Mutations of a nanobody against a Bacillales 2'-5' RNA ligase family protein

The site on this target, a 2'-5' RNA ligase family protein from Bacillales, poses a problem of mixed chemistry. Its strands, loops and helices place aromatic and aliphatic side chains beside charges of both signs, so a binder must cover nonpolar surface without leaving buried polar groups unpaired. The binder is a 122-residue nanobody. All structures and outcomes described here are computed, and none comes from a measurement.

Target sequence: MHFFIGIVPPDEYVCQTTRFQRQWPNNALPQDVEPHITVKAQGGLTPDGSWIDAVKCVCSGFPAFQVSLHQPMFFSRDVLFLSVRSEKIHSLHERLVHAISPSTELIKRYFELESYSPHLTLGQTYWGLTHEELMQMLRKAEQELTPYPTFDVNFVRIYREIERDRYVKYVDVPLARSEKGCS

Starting binder sequence: DVQLVESGGGLVQPGGSLRLSCAASGFTSSLLSMGWFRQAPGKEREFIGAIILRADIAFYAVSEKGRFTISRDNSKNTLYLQMNSLRPEDTAVYYCAAKTKYYSLDEGYEYWGQGTLVTVSS

Computed backbone of the complex, before any changes:
Amino acid sequence: MHFFIGIVPPDEYVCQTTRFQRQWPNNALPQDVEPHITVKAQGGLTPDGSWIDAVKCVCSGFPAFQVSLHQPMFFSRDVLFLSVRSEKIHSLHERLVHAISPSTELIKRYFELESYSPHLTLGQTYWGLTHEELMQMLRKAEQELTPYPTFDVNFVRIYREIERDRYVKYVDVPLARSEKGCS
Amino acid sequence: DVQLVESGGGLVQPGGSLRLSCAASGFTSSLLSMGWFRQAPGKEREFIGAIILRADIAFYAVSEKGRFTISRDNSKNTLYLQMNSLRPEDTAVYYCAAKTKYYSLDEGYEYWGQGTLVTVSS
């Protein structure tokens, strides 16, 4: 059983992106998890939930901020994603990682801190698409997923694995409106 | 300071291949990412892709069915751009760039090479 923490685009865009992803019947991704931007990967998010109060503490002291989605990119040939621009997302990520204090091995394994690259996955070979299908997806994304939104992040979403590779919302943790939080 | 020097540009026929190199020197231990940009005549500079150095993961802004591949040597001081199946539209000055701070994947590049010209023509 795994957890991760994500940022969710506006509901309308989540629906638009999910509908887009389902145009490829062999794409398993939209069946397994909603469109999101991971802000804290699975490392150190143990099944006993002992880290949840630390997450709430970080978020209570972190003001709401903006995120923009931008043009599609690839990791290697395997992952097509929408790129992310935000002045604050790396700071939130770092504060979450430090509060959870995973091992250096886990930080490396999950590409955290200096390896953290925020992104919104559209398709991936792991989820059943070929590279050729990802290229087709890229061209359609430029036509069907524009304009790319800029939106306010007022909460983070903790996701819980309910079946192998399938994640659902567990709880939303609000960010601060303008107040300080836990030290 | 970091200094970047590109090499490997030149004239190539359509369908051909070129491998560009970028040698990094100076205070390279502070680098987070190294990447490639290009600028065709009369056009804006375009991000091609980069490597997140500590993760050793390449990412690409434009993927034309794997025609371009970004890699580096074992010393991690030389960045490569392998370009295959070249087309006239790939004619541009190609720049190596590097950054020490993370912001967004295609922004924040602080150090730039002088560029190397690639011409794709019969």

Numbering is sequential along each chain and follows no antibody scheme. All mutations are in the binder, and each variant is compared with the parent sequence, meaning the best design at that point.

1. D106Y replaces a CDR3 aspartate that rests against target M73 and forms a salt bridge with target R85. With D106Y, the predicted affinity falls, and the parent sequence stays. The variant cannot be placed reliably on the target, but loss of the charge pair is a plausible cause.

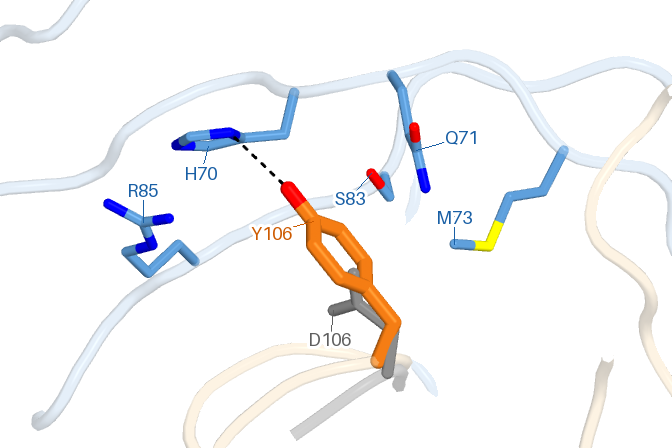
D106Y is shown near target M73, S83 and R85, with the old side chain gray, the new one orange and target residues blue. Dashes in these pictures mark polar contacts in a single prediction; the description keeps to bonds found in a majority of the models.

2. Y102T replaces a CDR3 tyrosine lying against target H90 and P118. For this variant, the predicted affinity improves, and it becomes the parent sequence. T102 hydrogen-bonds through its backbone to target H90 and touches target E114, while binder I52 and L105 gain contact with target S115 and S117, respectively. The smaller residue may let neighboring loops settle closer.

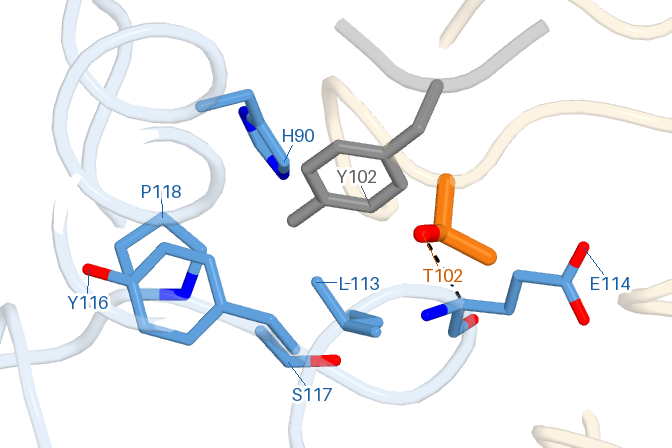
Y102T is shown with target H90, E114, S117 and P118.

3. D106N substitutes an amide for the carboxylate that meets target M73 and R85. Adding it should make binding weaker, according to the prediction, and it is dropped. N106 still touches target M73 but has no salt bridge. Because the shape hardly changes, the charge is probably what matters.

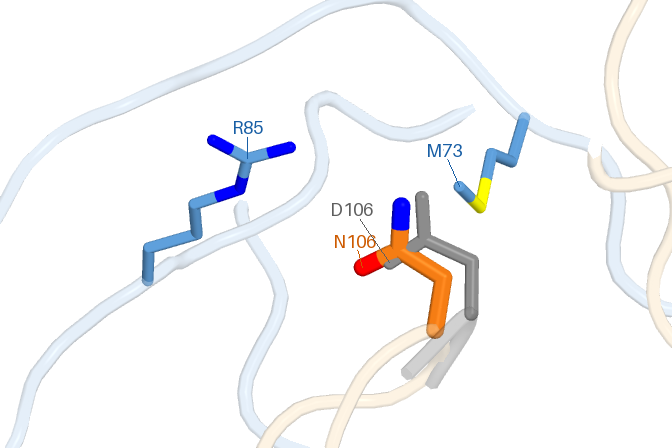
D106N is shown with target M73 and R85.

4. I57N alters a CDR2 isoleucine seated against target F75 and F111. The predicted binding outlook is strongly negative, and I57 stays. No dependable binding geometry emerges. A polar amide is presumably a poor partner for these aromatic rings.

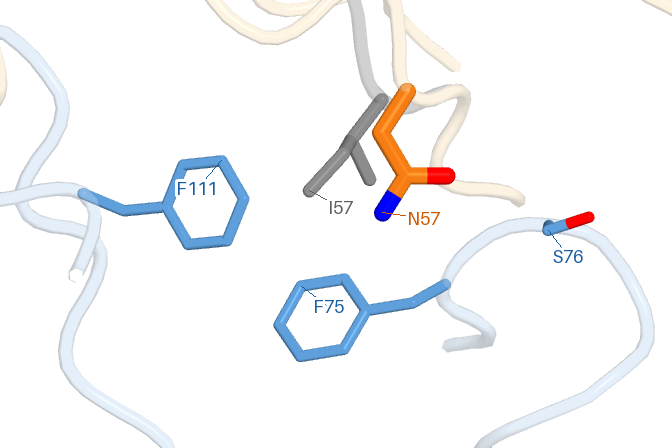
I57N is shown with target F75, S76 and F111.

5. F59L replaces a CDR2 ring that contacts target M73 and F75. The computed outcome against the parent sequence is about even, and the mutation is not kept. L59 retains only the contact with target F75, suggesting that reaching the methionine from here is dispensable.

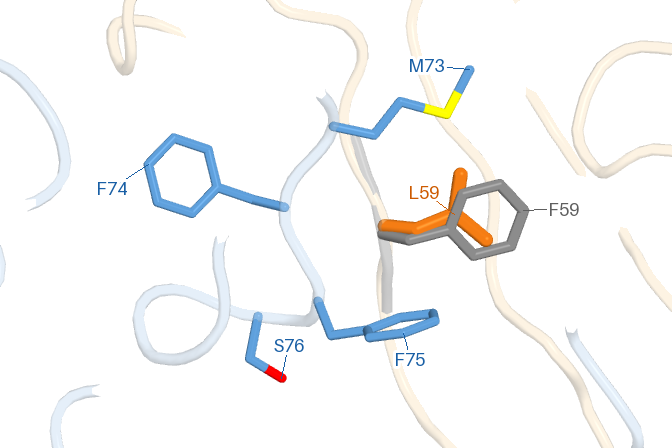
F59L is shown with target M73 and F75.

6. L32S + Y103L + D106L changes CDR1 L32, which touches target E114, CDR3 Y103, which touches target H90, and the aspartate paired with target R85. One would expect this variant to bind far more weakly than the parent sequence, which stays. Its placement is uncertain. Removing the charge at 106 probably contributes, although the individual effects cannot be separated.

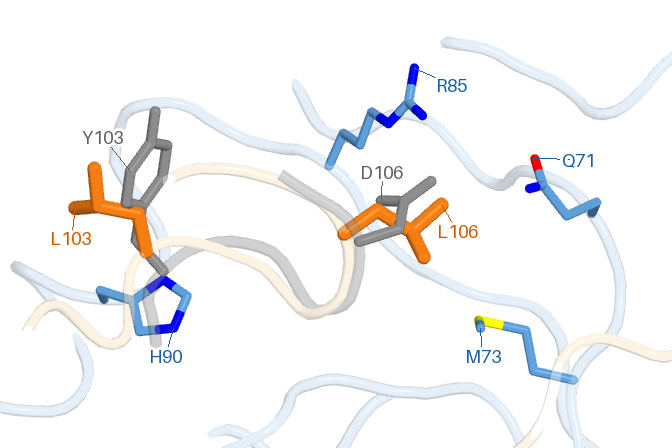
Y103L + D106L is shown with target M73, R85 and H90.

7. L32V shortens the leucine beside target E114. With L32V, the predicted affinity stays about where it was, and the parent sequence is retained. Valine makes the same contact, so the extra length of leucine seems unimportant.

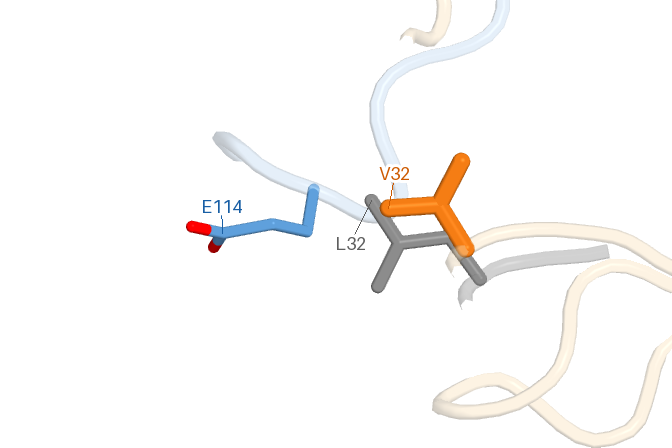
L32V is shown with target E114.

8. S104T adds a methyl group to a CDR3 serine that only grazes target R85 and H90. For this variant, the modelled affinity declines, and S104 stays. T104 lies against target R85, but binder E107 loses its packing on that arginine and binder L105 loses target S117. The branched side chain may displace its neighbors.

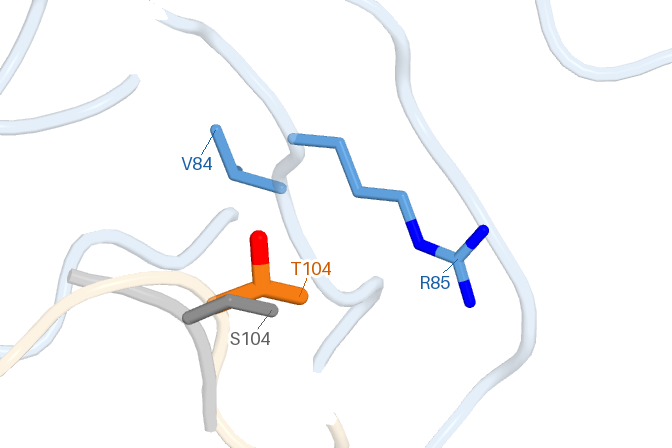
S104T is shown with target V84 and R85.

9. S33R lengthens a CDR1 serine that has no consistent contact with the target. Adding it is predicted to make binding much tighter, and it joins Y102T in the parent sequence. R33 hydrogen-bonds to target S117 and to the backbone of target E114 and Y116. Binder T102 exchanges its backbone hydrogen bond to target H90 for a side-chain one, binder Y103 gains target E87, and binder L105 loses target S117. Arginine likely helps by delivering hydrogen-bond donors to a loop that serine cannot reach.

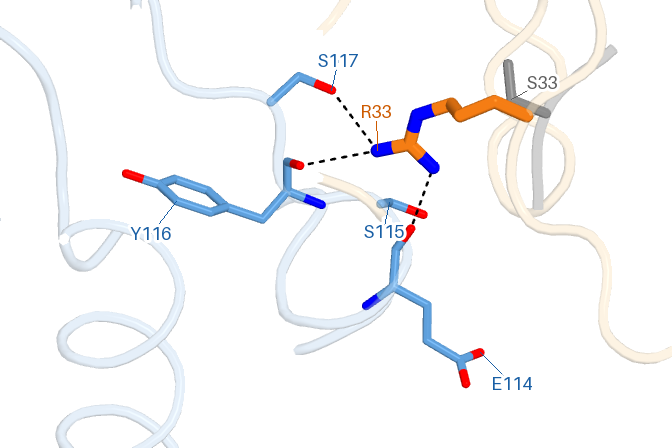
S33R is shown with target E114, S115, Y116 and S117.

10. R33Y + F59A + D106M replaces that loop-binding arginine, the ring on target M73 and F75, and the aspartate paired with target R85. The predicted binding outlook is negative, and the set is dropped. Y33 only brushes target Y116 and S117, A59 keeps target F75, and M106 touches target Q71 and M73. The lost hydrogen bonds and salt bridge probably share responsibility.

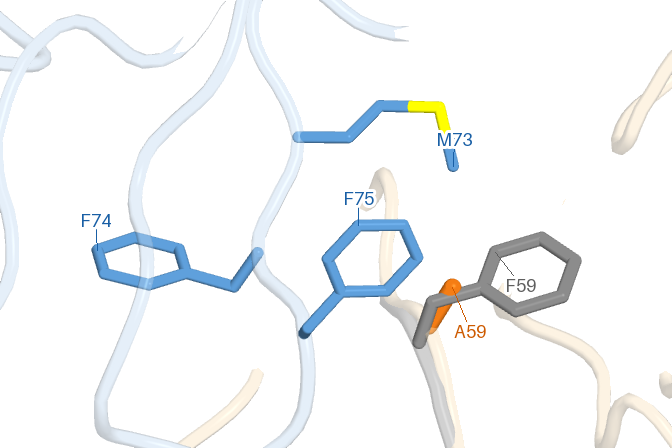
F59A is shown with target M73, F74 and F75.

11. A58Q + F59L + Y103T alters CDR2 A58, whose backbone pairs with that of target S76, the ring on target M73 and F75, and the tyrosine on target S86, E87 and H90. The computed outcome is a wash against the parent sequence, which stays. Q58 preserves the backbone bond, L59 keeps target F75, and T103 keeps target H90. These positions appear tolerant, though opposing effects could cancel.

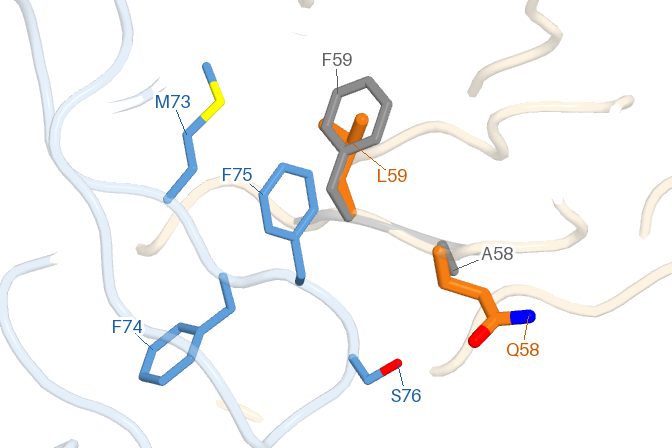
A58Q + F59L is shown with target M73, F75 and S76.

12. T102W replaces the threonine that hydrogen-bonds to target H90 and touches target E114. One would expect this variant to bind more weakly than the parent sequence, and it is not kept. Tryptophan spreads over target H90, H93, E94, L113, E114 and Y116 but lacks the hydrogen bond. Broader coverage of this largely polar patch apparently fails to compensate.

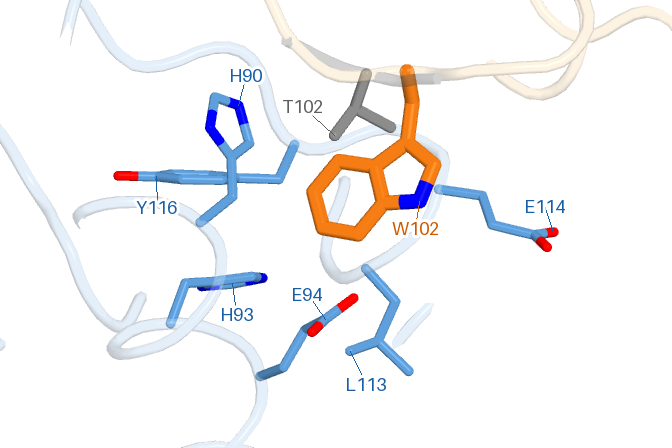
T102W is shown with target H90, H93, E94, L113, E114 and Y116.

13. T102Y restores the starting tyrosine in place of the threonine bonded to target H90. With T102Y, the predicted affinity falls sharply, and T102 stays. Y102 touches target H90, L113 and E114 without that bond, and binder Y103 loses target E87 and H90. Disturbing this neighbor may be why tyrosine costs more than the larger tryptophan.

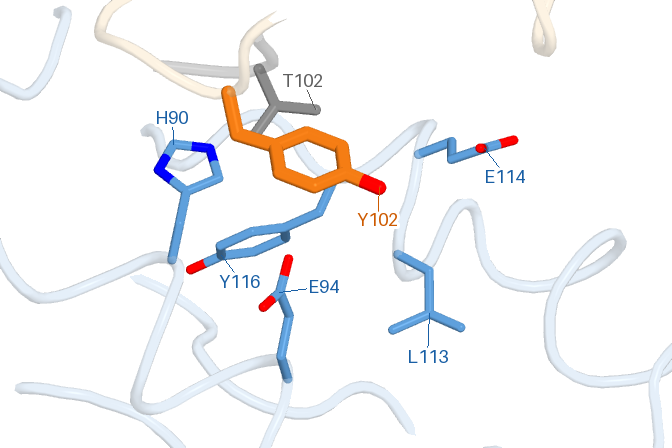
T102Y is shown with target H90, L113 and E114.

14. A55H + T102Y + Y103R changes a CDR2 alanine on target F111, the threonine bonded to target H90, and the tyrosine on target S86, E87 and H90. For this variant, the computed affinity declines steeply, and the parent sequence stays. H55 hydrogen-bonds to target S115 and the backbone of target K108, and Y102 to the backbone of target E114. However, R103 scarcely reaches target H90, and binder F59 loses target M73. The result resembles that of T102Y alone, suggesting that the new bonds do not offset its cost.

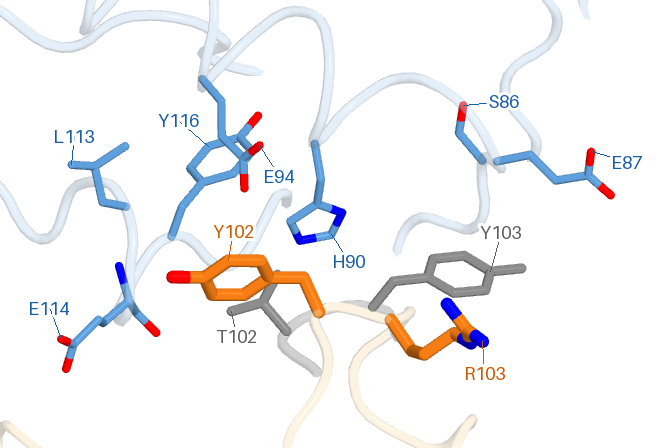
T102Y + Y103R is shown with target S86, E87, H90 and E114.

15. L32Y + T102L + E107Q replaces the leucine on target E114, the threonine bonded to target H90, and a CDR3 glutamate salt-bridged to target R85. Adding these mutations is predicted to make binding much weaker, and none is kept. Y32 touches target E114, L102 bonds through its backbone to target H90, and Q107 touches target R85 without a salt bridge. Binder R54 also loses its salt bridge with target E114. The missing charge pairs plausibly outweigh gains elsewhere, including a hydrogen bond from binder T69 to target R77.

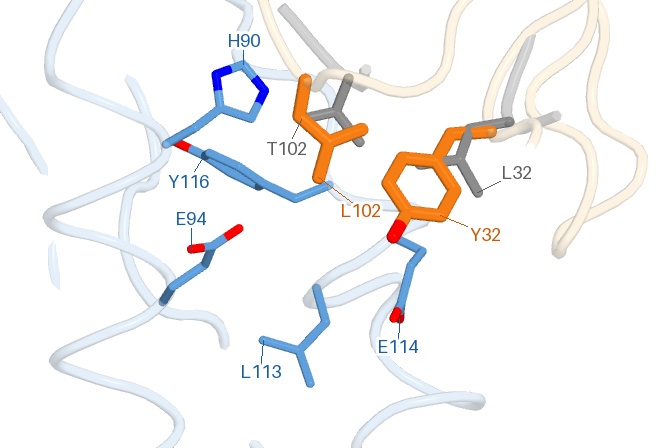
L32Y + T102L is shown with target H90, L113 and E114.

16. E107W puts a bulky ring in place of the glutamate paired with target R85. The predicted binding outlook is strongly negative, and E107 stays. The modelled complex is too uncertain to assign contacts. Lost charge, added bulk or both could be responsible.

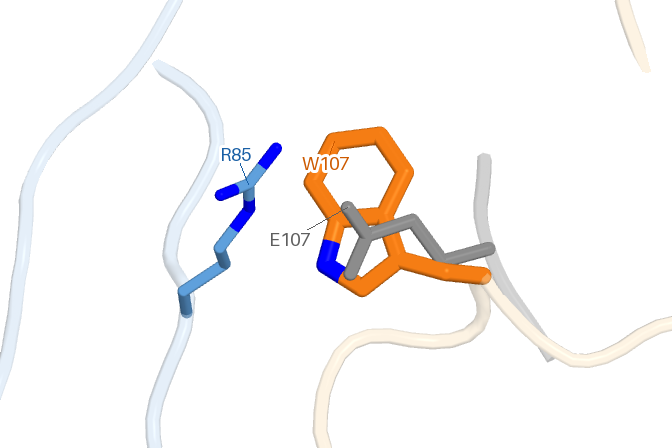
E107W is shown with target R85.

17. L32N + R54K + L105Y changes the leucine on target E114, the CDR2 arginine salt-bridged to that glutamate, and a CDR3 leucine on target M73 and F81. The computed outcome against the parent sequence is a gain, and all three are carried forward. Y105 contacts target M73, F75, F81, S83 and S117 and hydrogen-bonds to the backbone of target S117 and P118. N32 bonds to the backbone of target E114, K54 touches that residue without a salt bridge, and binder F59 loses target M73. The added packing and hydrogen bonds likely outweigh the losses, but no single mutation can be credited.

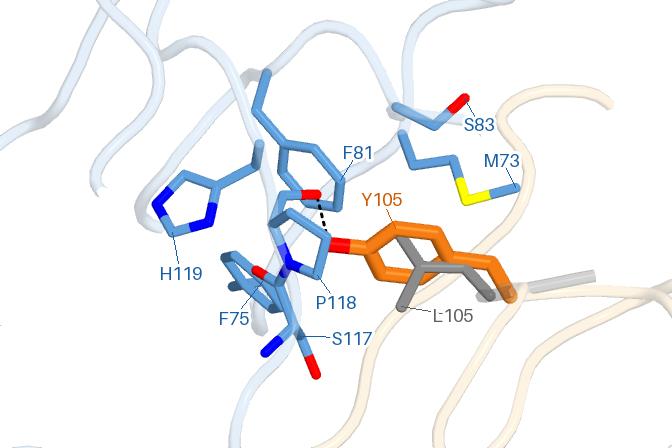
L105Y is shown with target M73, F75, F81, S83, S117 and P118.

The best design overall carries L32N + S33R + R54K + Y102T + L105Y. It is predicted to bind far more tightly than the starting binder, and its interface is modelled with confidence.

Final binder sequence: DVQLVESGGGLVQPGGSLRLSCAASGFTSSLNRMGWFRQAPGKEREFIGAIILKADIAFYAVSEKGRFTISRDNSKNTLYLQMNSLRPEDTAVYYCAAKTKTYSYDEGYEYWGQGTLVTVSS

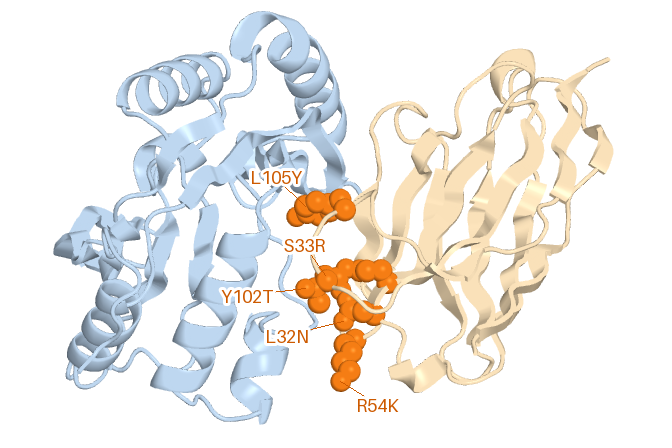
The final complex is shown with the target pale blue, the binder pale orange and the side chains that differ from the start as orange spheres.

The predictions favor a binder that combines nonpolar packing with well-placed polar partners. Arginine at binder position 33, bonded to the target loop from E114 to S117, gives the clearest single gain. Acidic residues at binder 106 and 107 pair with target R85, with the evidence for charge cleanest at 106. Small, polar threonine is preferred at binder 102, beside target H90, and hydrophobic isoleucine at binder 57, against target F111. Tyrosine at binder 105 and asparagine at 32 add bonds to the target backbone, though they are favored only as a set with K54.

Binder positions 58 and 60 pair backbone to backbone with target S76 and F74, and binder 59 accepts leucine as well as phenylalanine. The predictions argue against removing either acid facing target R85, placing a polar amide at binder 57, putting large aromatic rings at 102, or adding a branch at 104, even where the new side chain touches more of the target.